Side-chain replacements in a minibinder against a Larkinella receiver domain

The target was a response regulator receiver domain-containing protein from Larkinella, possibly just one domain of it: MDKEENITFYIVEDDQTDFEHIKRAIHEIQPALKIRRFLHGAALLAHLQNSQPGEYPSLIMLDFFMPVLDGLKTLQQLKANENFQQIPVVMWSGSSRPEDISQAYRLGARAFHTKPVLFEDWQEQLQTTLRYWLRTVELPHLAEC

The starting design was a 75-residue minibinder: SAYIESLIARAKKLMDEGAGVKDLEAHLAKMGEAYRAMPEPDYDNPEDKELFEMANELAYPHYLLVQQIKALKAQ

Modelled complex:
Amino acid sequence: MDKEENITFYIVEDDQTDFEHIKRAIHEIQPALKIRRFLHGAALLAHLQNSQPGEYPSLIMLDFFMPVLDGLKTLQQLKANENFQQIPVVMWSGSSRPEDISQAYRLGARAFHTKPVLFEDWQEQLQTTLRYWLRTVELPHLAEC
Amino acid sequence: SAYIESLIARAKKLMDEGAGVKDLEAHLAKMGEAYRAMPEPDYDNPEDKELFEMANELAYPHYLLVQQIKALKAQ
Repeated sequence: MDKEENITFYIVEDDQTDFEHIKRAIHEIQPALKIRRFLHGAALLAHLQNSQPGEYPSLIMLDFFMPVLDGLKTLQQLKANENFQQIPVVMWSGSSRPEDISQAYRLGARAFHTKPVLFEDWQEQLQTTLRYWLRTVELPHLAEC
Repeated sequence: SAYIESLIARAKKLMDEGAGVKDLEAHLAKMGEAYRAMPEPDYDNPEDKELFEMANELAYPHYLLVQQIKALKAQ
């Protein structure tokens, strides 16, 4: 059966070029997947605070370095909120310092990826990630909670 | 827009004056209504840039208001 029906990914990414890489890679793999973009963590949190549970995404792709409210603080707020803590969060960063990776996992990230430099590497990494999350993992259906 | 700017200004004023939880929550609800009324931007349409920017401008004062309400309720 088609697990990607009714799946929306939220992409928190302030860099237009990185967002275009993500969007293009997703379109090549799953053109029907719904995407909603946020420029910073505060925008994501405001949207979720004003959403009904049936409107929650199945996955949040969260940039680590962002203006206004950075990715780590955003992750902390998501996981501290009983309504949002079940939403899987995958972190993306231009940096892979061990302390940043460790902190993200301690706060509840489901994965931490280093952003590739080349577009072809974005495509390959997103295909691997999307297959895992769409085909292998049972994502929560938060509308039923 | 002038309405969004007035919502932001009022939020800042309420927080600076130390307004009580009930007043903060009432204004948060008004900000939420405005947020929900904004159409989803078309990311490929440059004419939607202002809409996208306006939503992001409202979002940070909204976040700060939520944090202040939480802090007051934790007392």

The site ran from the target's strand residues R36 and R37, through loop residue L39, to a helix bearing A42, A43, A46, H47 and N50. Target F19, K23, V68, L69 and Q77 flanked it. The binder met this surface with its second and third helices and the loop between them. All structures and outcomes here were computed, and none was confirmed by experiment.

1. F52D left the ranking about the same and was not kept. In the binder's third helix, F52 had rested against target R37 and L39, whereas the aspartate only grazed R37. Losing the ring cost little, which suggested that its packing was dispensable, or that a negative charge near the arginine made up for it.

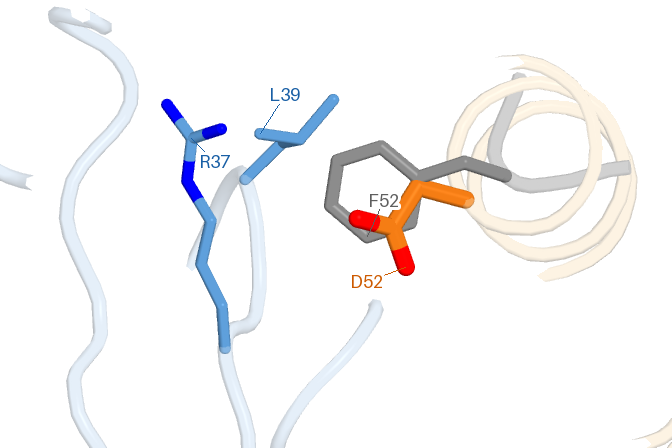
F52D beside target R37 and L39, with the old side chain in gray, the new one in orange and target residues in blue. These views use one predicted model apiece and draw its polar contacts as dashes; the discussion ignores those that don't recur across predictions.

2. Y35H+E40K+Y63N ranked far lower than the starting design. Binder Y35 had lain against target A46 and H47, loop residue E40 had formed a salt bridge with target R36, and Y63 had covered target A42, L45, L69 and Q77. The candidate had no reliable predicted pose. Shrinking both tyrosines and putting a positive charge near an arginine were all plausible liabilities, but their effects could not be separated.

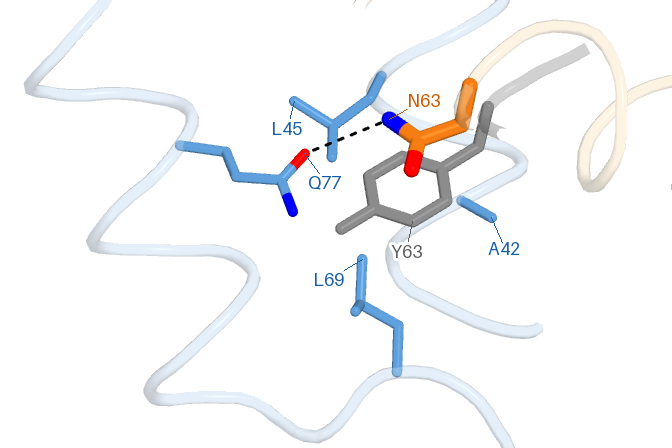
Y63N with target A42, L45, L69 and Q77.

3. A55Q came out ahead in the prediction and became the best design so far. The alanine, in the third helix, had made no steady contact, and the longer glutamine just reached target R36. Elsewhere, binder Y35 gained a hydrogen bond to target H47 and left A46, while binder K70 lost its hydrogen bond to target Q77. The benefit may have come from this resettling of the interface, since the glutamine itself touched so little.

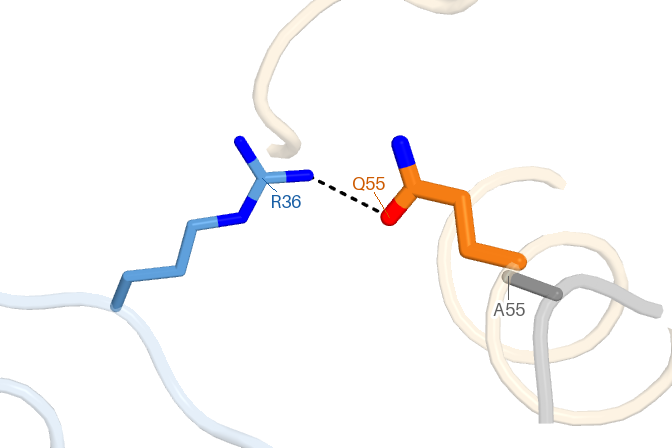
A55Q with target R36.

4. With F52Y, predicted affinity fell, and the phenylalanine stayed. The tyrosine held on to target L39 but lost R37. Binder Y43 shifted from target F19 toward L39, and Y35 traded its hydrogen bond to target H47 and its packing on N50 for contact with A46. Binder D44 picked up a hydrogen bond to target Q16. Since the small, polar aspartate had been tolerated at position 52, the likelier problem was the fit of a ring enlarged by a hydroxyl.

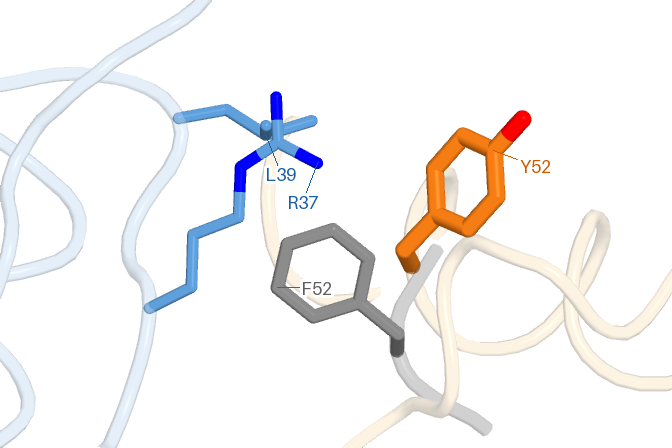
F52Y with target R37 and L39.

5. Y35N+D44Q+Y63V came out far behind in the prediction and was dropped. Binder Y35 had engaged target H47 and N50, loop residue D44 had paired with target K23, and Y63 had lain across target A42, L45 and L69 while hydrogen bonding to Q77. No dependable pose emerged for the candidate. It gave up both rings and the acid's charge together, so no single loss could be blamed.

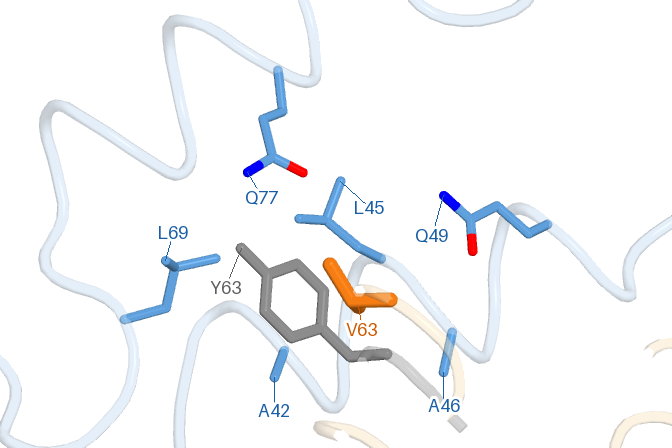
Y63V with target A42, L45, A46, Q49, L69 and Q77.

6. Y35D sent predicted affinity sharply down and was discarded. From the second helix, the aspartate still hydrogen bonded to target H47, but it lacked the tyrosine's packing against H47 and N50. Binder R36 also lost its hydrogen bond to target N50, although binder H62 now leaned on that residue. A hydrogen bond alone was evidently not enough at position 35. The ring's broad surface probably mattered, consistent with the poor showing of the candidates carrying histidine or asparagine there.

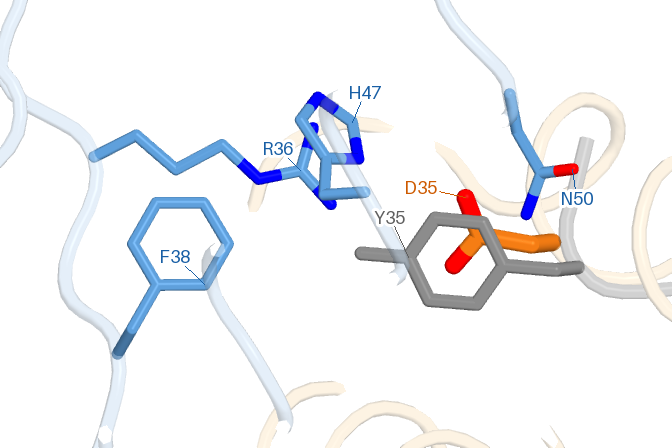
Y35D with target R36, F38, H47 and N50.

7. A59G+H62Y+L65I ranked higher, and all three third-helix replacements were carried forward. Y62 kept the histidine's contacts with target A46 and Q49 and its hydrogen bond to N50, and added packing against N50. Where A59 had pressed on target A43, the glycine lightly brushed A42, A43 and A46. Position 65 had no steady target contact before or after. Binder N56 gained packing on target A43 and a hydrogen bond from its own backbone to H40. Removing a methyl group may have let the helices sit closer while the larger ring covered more surface, but neither change was tested alone.

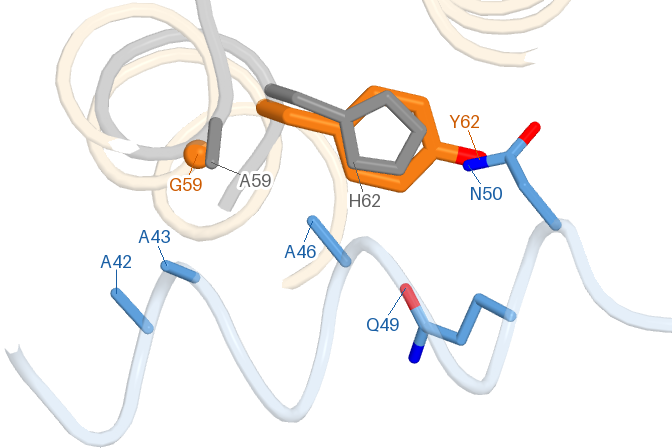
H62Y and A59G with target A42, A43, A46, Q49 and N50.

8. D23A made no appreciable difference to the ranking and was not adopted here. Neither the aspartate nor the alanine, in the binder's second helix, made steady contact with the target. Alanine generally suits a helix better, but any such advantage did not show in the prediction.

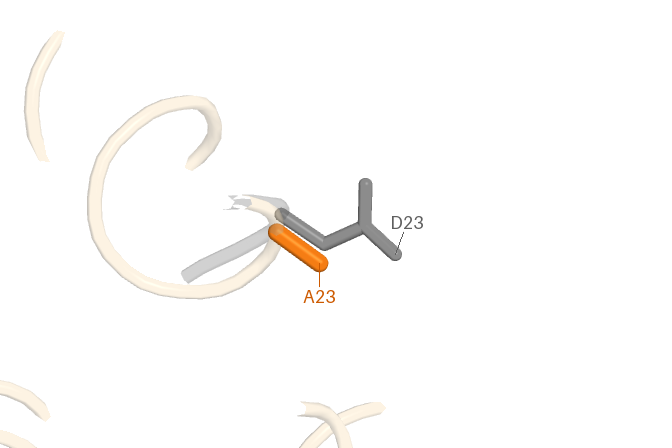
D23A, with no target residue close enough to be drawn.

9. Predicted affinity fell steeply with D44N+F52L+Y60F, which was set aside. The salt bridge from binder D44 to target K23 became a neutral hydrogen bond. Binder L52 still touched target R37 and L39, and F60, in the third helix, still touched target A42 and V68. Binder E40 gained a salt bridge to target K34, while Y35 lost its hydrogen bond to H47 and its packing on N50. The weaker pairing with K23 and the loosened Y35 were possible causes, though similar contact partners did not clear the other replacements.

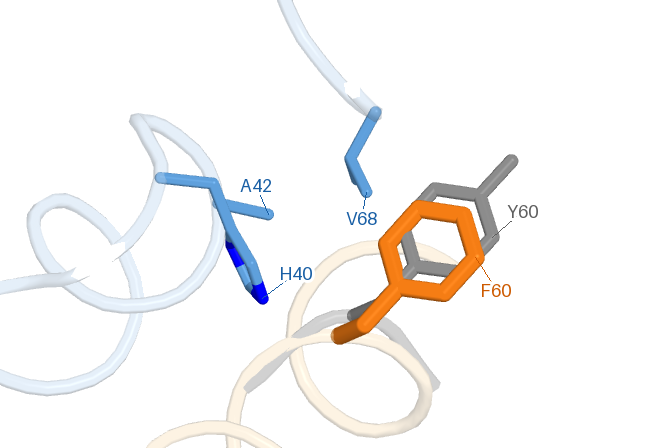
Y60F with target H40, A42 and V68.

10. F52Y+N56L+V66N ranked far below the best design so far and was not kept. In the third helix, F52 had touched target R37 and L39, and V66 had touched target Q49. Binder N56 had packed against target L39 and A43 and hydrogen bonded to the backbone of L39, something a leucine side chain cannot do. The candidate could not be placed on the target with confidence. F52Y had already been unfavorable alone, and the share of the other replacements was unresolved.

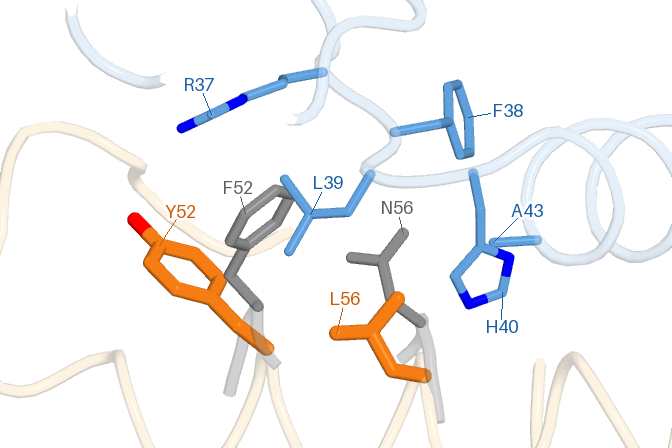
N56L and F52Y with target R37, F38, L39, H40 and A43.

11. E53R ranked about level, so the glutamate remained. Although it sat next to binder F52, position 53 made no steady target contact with either side chain. That probably explained why even a charge reversal had so little effect.

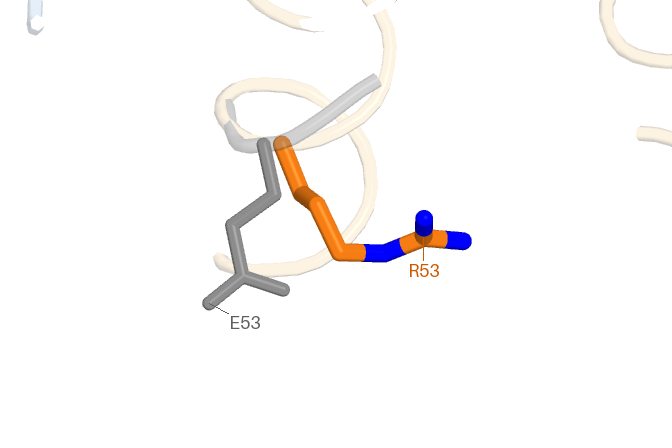
E53R, with no target residue close enough to be drawn.

12. Predicted affinity rose with D23A+K49E+P61Q, which became the best design so far. None of these binder positions contacted the target steadily, before or after. Binder Y60 moved from target A42 to H40, and Y63 gained a hydrogen bond to target Q77, while the hydrogen bonds from binder N56 to H40 and from Y62 to N50 disappeared. The contacts did not readily explain the gain. Removing a proline from the third helix might have regularized it, but that was not isolated, and D23A alone had been neutral.

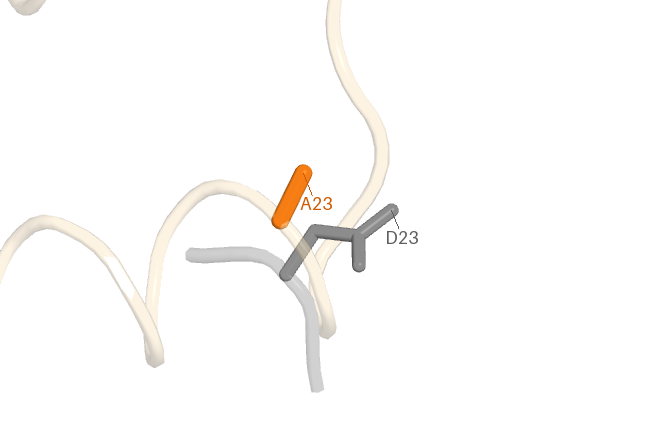
D23A, with no target residue near enough to appear.

13. R36A+Y43F+F52Y fell far behind in the prediction and was dropped. Binder R36, in the second helix, had packed against target N50 and hydrogen bonded to it. Loop residue Y43 had nestled among target F19, R36 and R37, with a hydrogen bond to the backbone of R37. The candidate gave no trustworthy pose. It lacked the arginine's reach and the hydroxyl of Y43, and it again carried the unfavorable F52Y beside target R37 and L39, so several causes were possible.

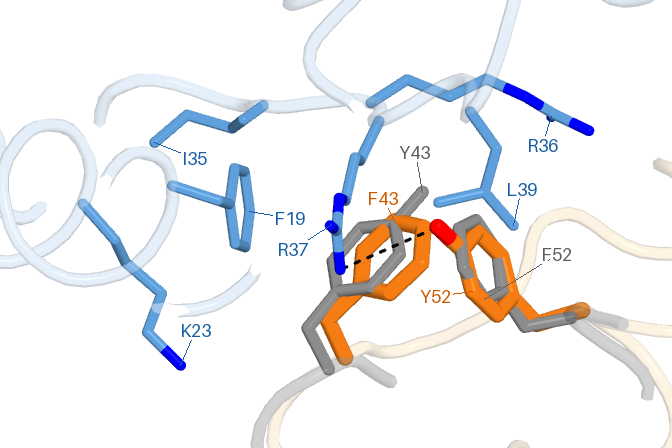
Y43F and F52Y with target F19, K23, I35, R36, R37 and L39.

14. N56A ranked much lower, and the asparagine was retained. The alanine still touched target L39 but lost the hydrogen bond to its backbone and the packing on A43. This single replacement suggested that the asparagine's amide anchored the binder to the target loop. The earlier leucine, which also lacked that group, fitted the same reading.

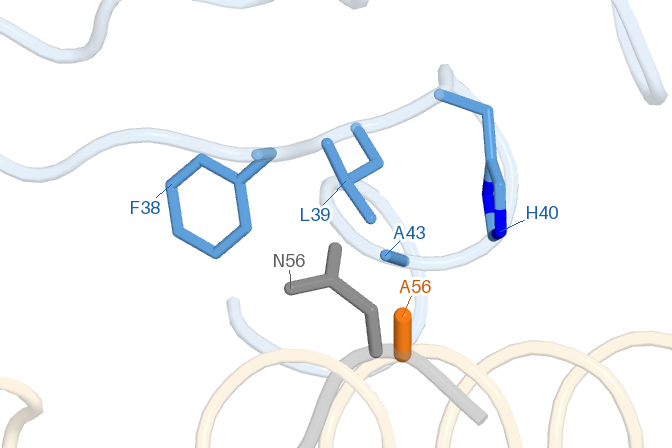
N56A with target F38, L39, H40 and A43.

15. R36K+P41F+D44S brought a large drop in predicted affinity and was not adopted. Binder K36 lay against target N50 without the arginine's hydrogen bond, and S44 lost the salt bridge to target K23. Loop position 41 only skimmed target R36, as proline or phenylalanine. Binder Y35 exchanged its hydrogen bond to target H47 for packing on A46, Y60 left H40, and Y62 regained its hydrogen bond to N50. The lost polar links were plausible causes, as was a change in loop shape without the proline.

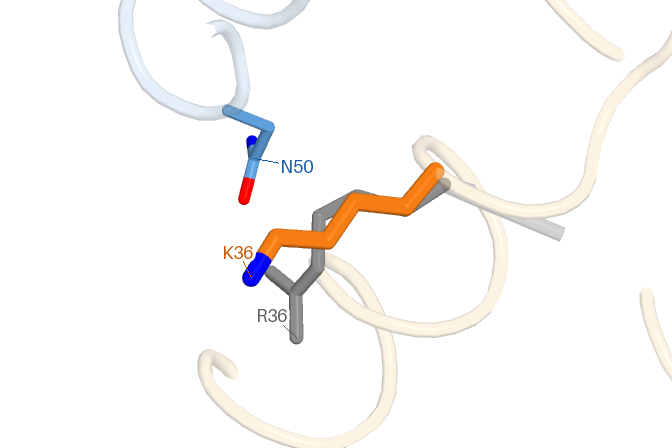
R36K with target N50.

16. R36L+E40Q+Y63T came out far behind in the prediction and was discarded. Binder L36 touched target N50 but could not hydrogen bond to it through its side chain. Q40 kept the glutamate's packing on target R36 and added a hydrogen bond. T63 touched target A42 and hydrogen bonded to the backbone of A42 and A46, but no longer reached L45, L69 or Q77. The new hydrogen bonds apparently did not repay the combined losses at positions 36 and 63.

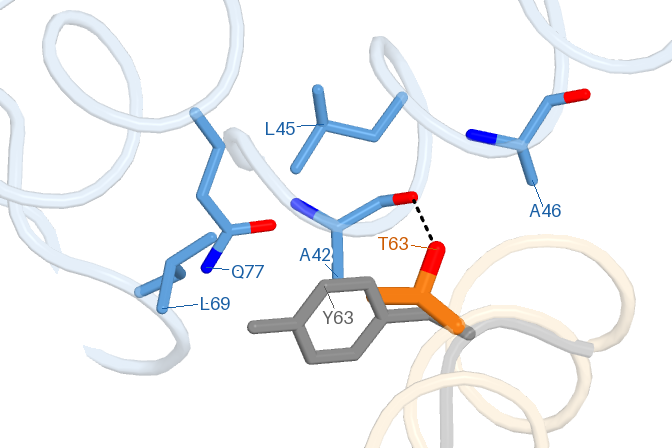
Y63T with target A42, L45, A46, L69 and Q77.

The best design overall was candidate 12, carrying D23A+K49E+A55Q+A59G+P61Q+H62Y+L65I. It ranked far higher than the start, and its interface was predicted with confidence.

Its sequence was: SAYIESLIARAKKLMDEGAGVKALEAHLAKMGEAYRAMPEPDYDNPEDEELFEMQNELGYQYYLIVQQIKALKAQ

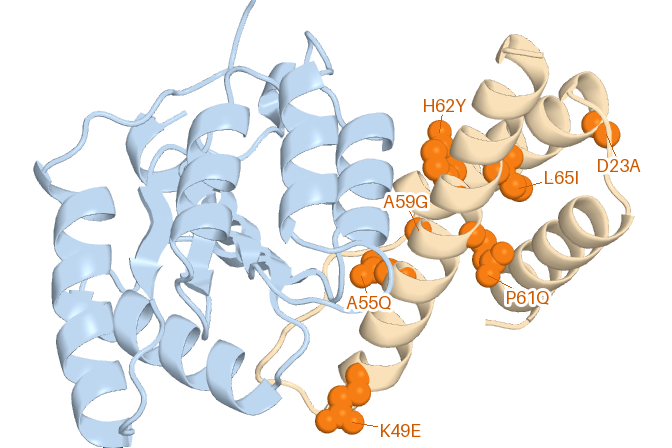
The whole final complex, with the target in pale blue, the binder in pale orange and side chains that differ from the start as orange spheres.

The predictions favored a binder that laid aromatic rings along the target's helix and secured them with well-placed polar groups. The clearest evidence was for tyrosine at binder position 35, covering target H47 and N50, and asparagine at 56, bonding to the backbone of target L39. Support for binder R36 at target N50, Y43 at the target strand, D44 at target K23 and Y63 over target L45 and L69 came only from combined replacements, but every candidate that altered one of them ranked far lower.

The favored third helix had glutamine at 55, glycine at 59 facing the target's alanines, tyrosines at 60 and 62, and no proline at 61, though only the glutamine was tested alone. Position 52 accepted phenylalanine or aspartate, and position 53 tolerated a charge reversal. The predictions argued against tyrosine at 52, shrinking the rings at 35 or 63, and removing the polar groups that tied the binder to target L39, K23 and N50.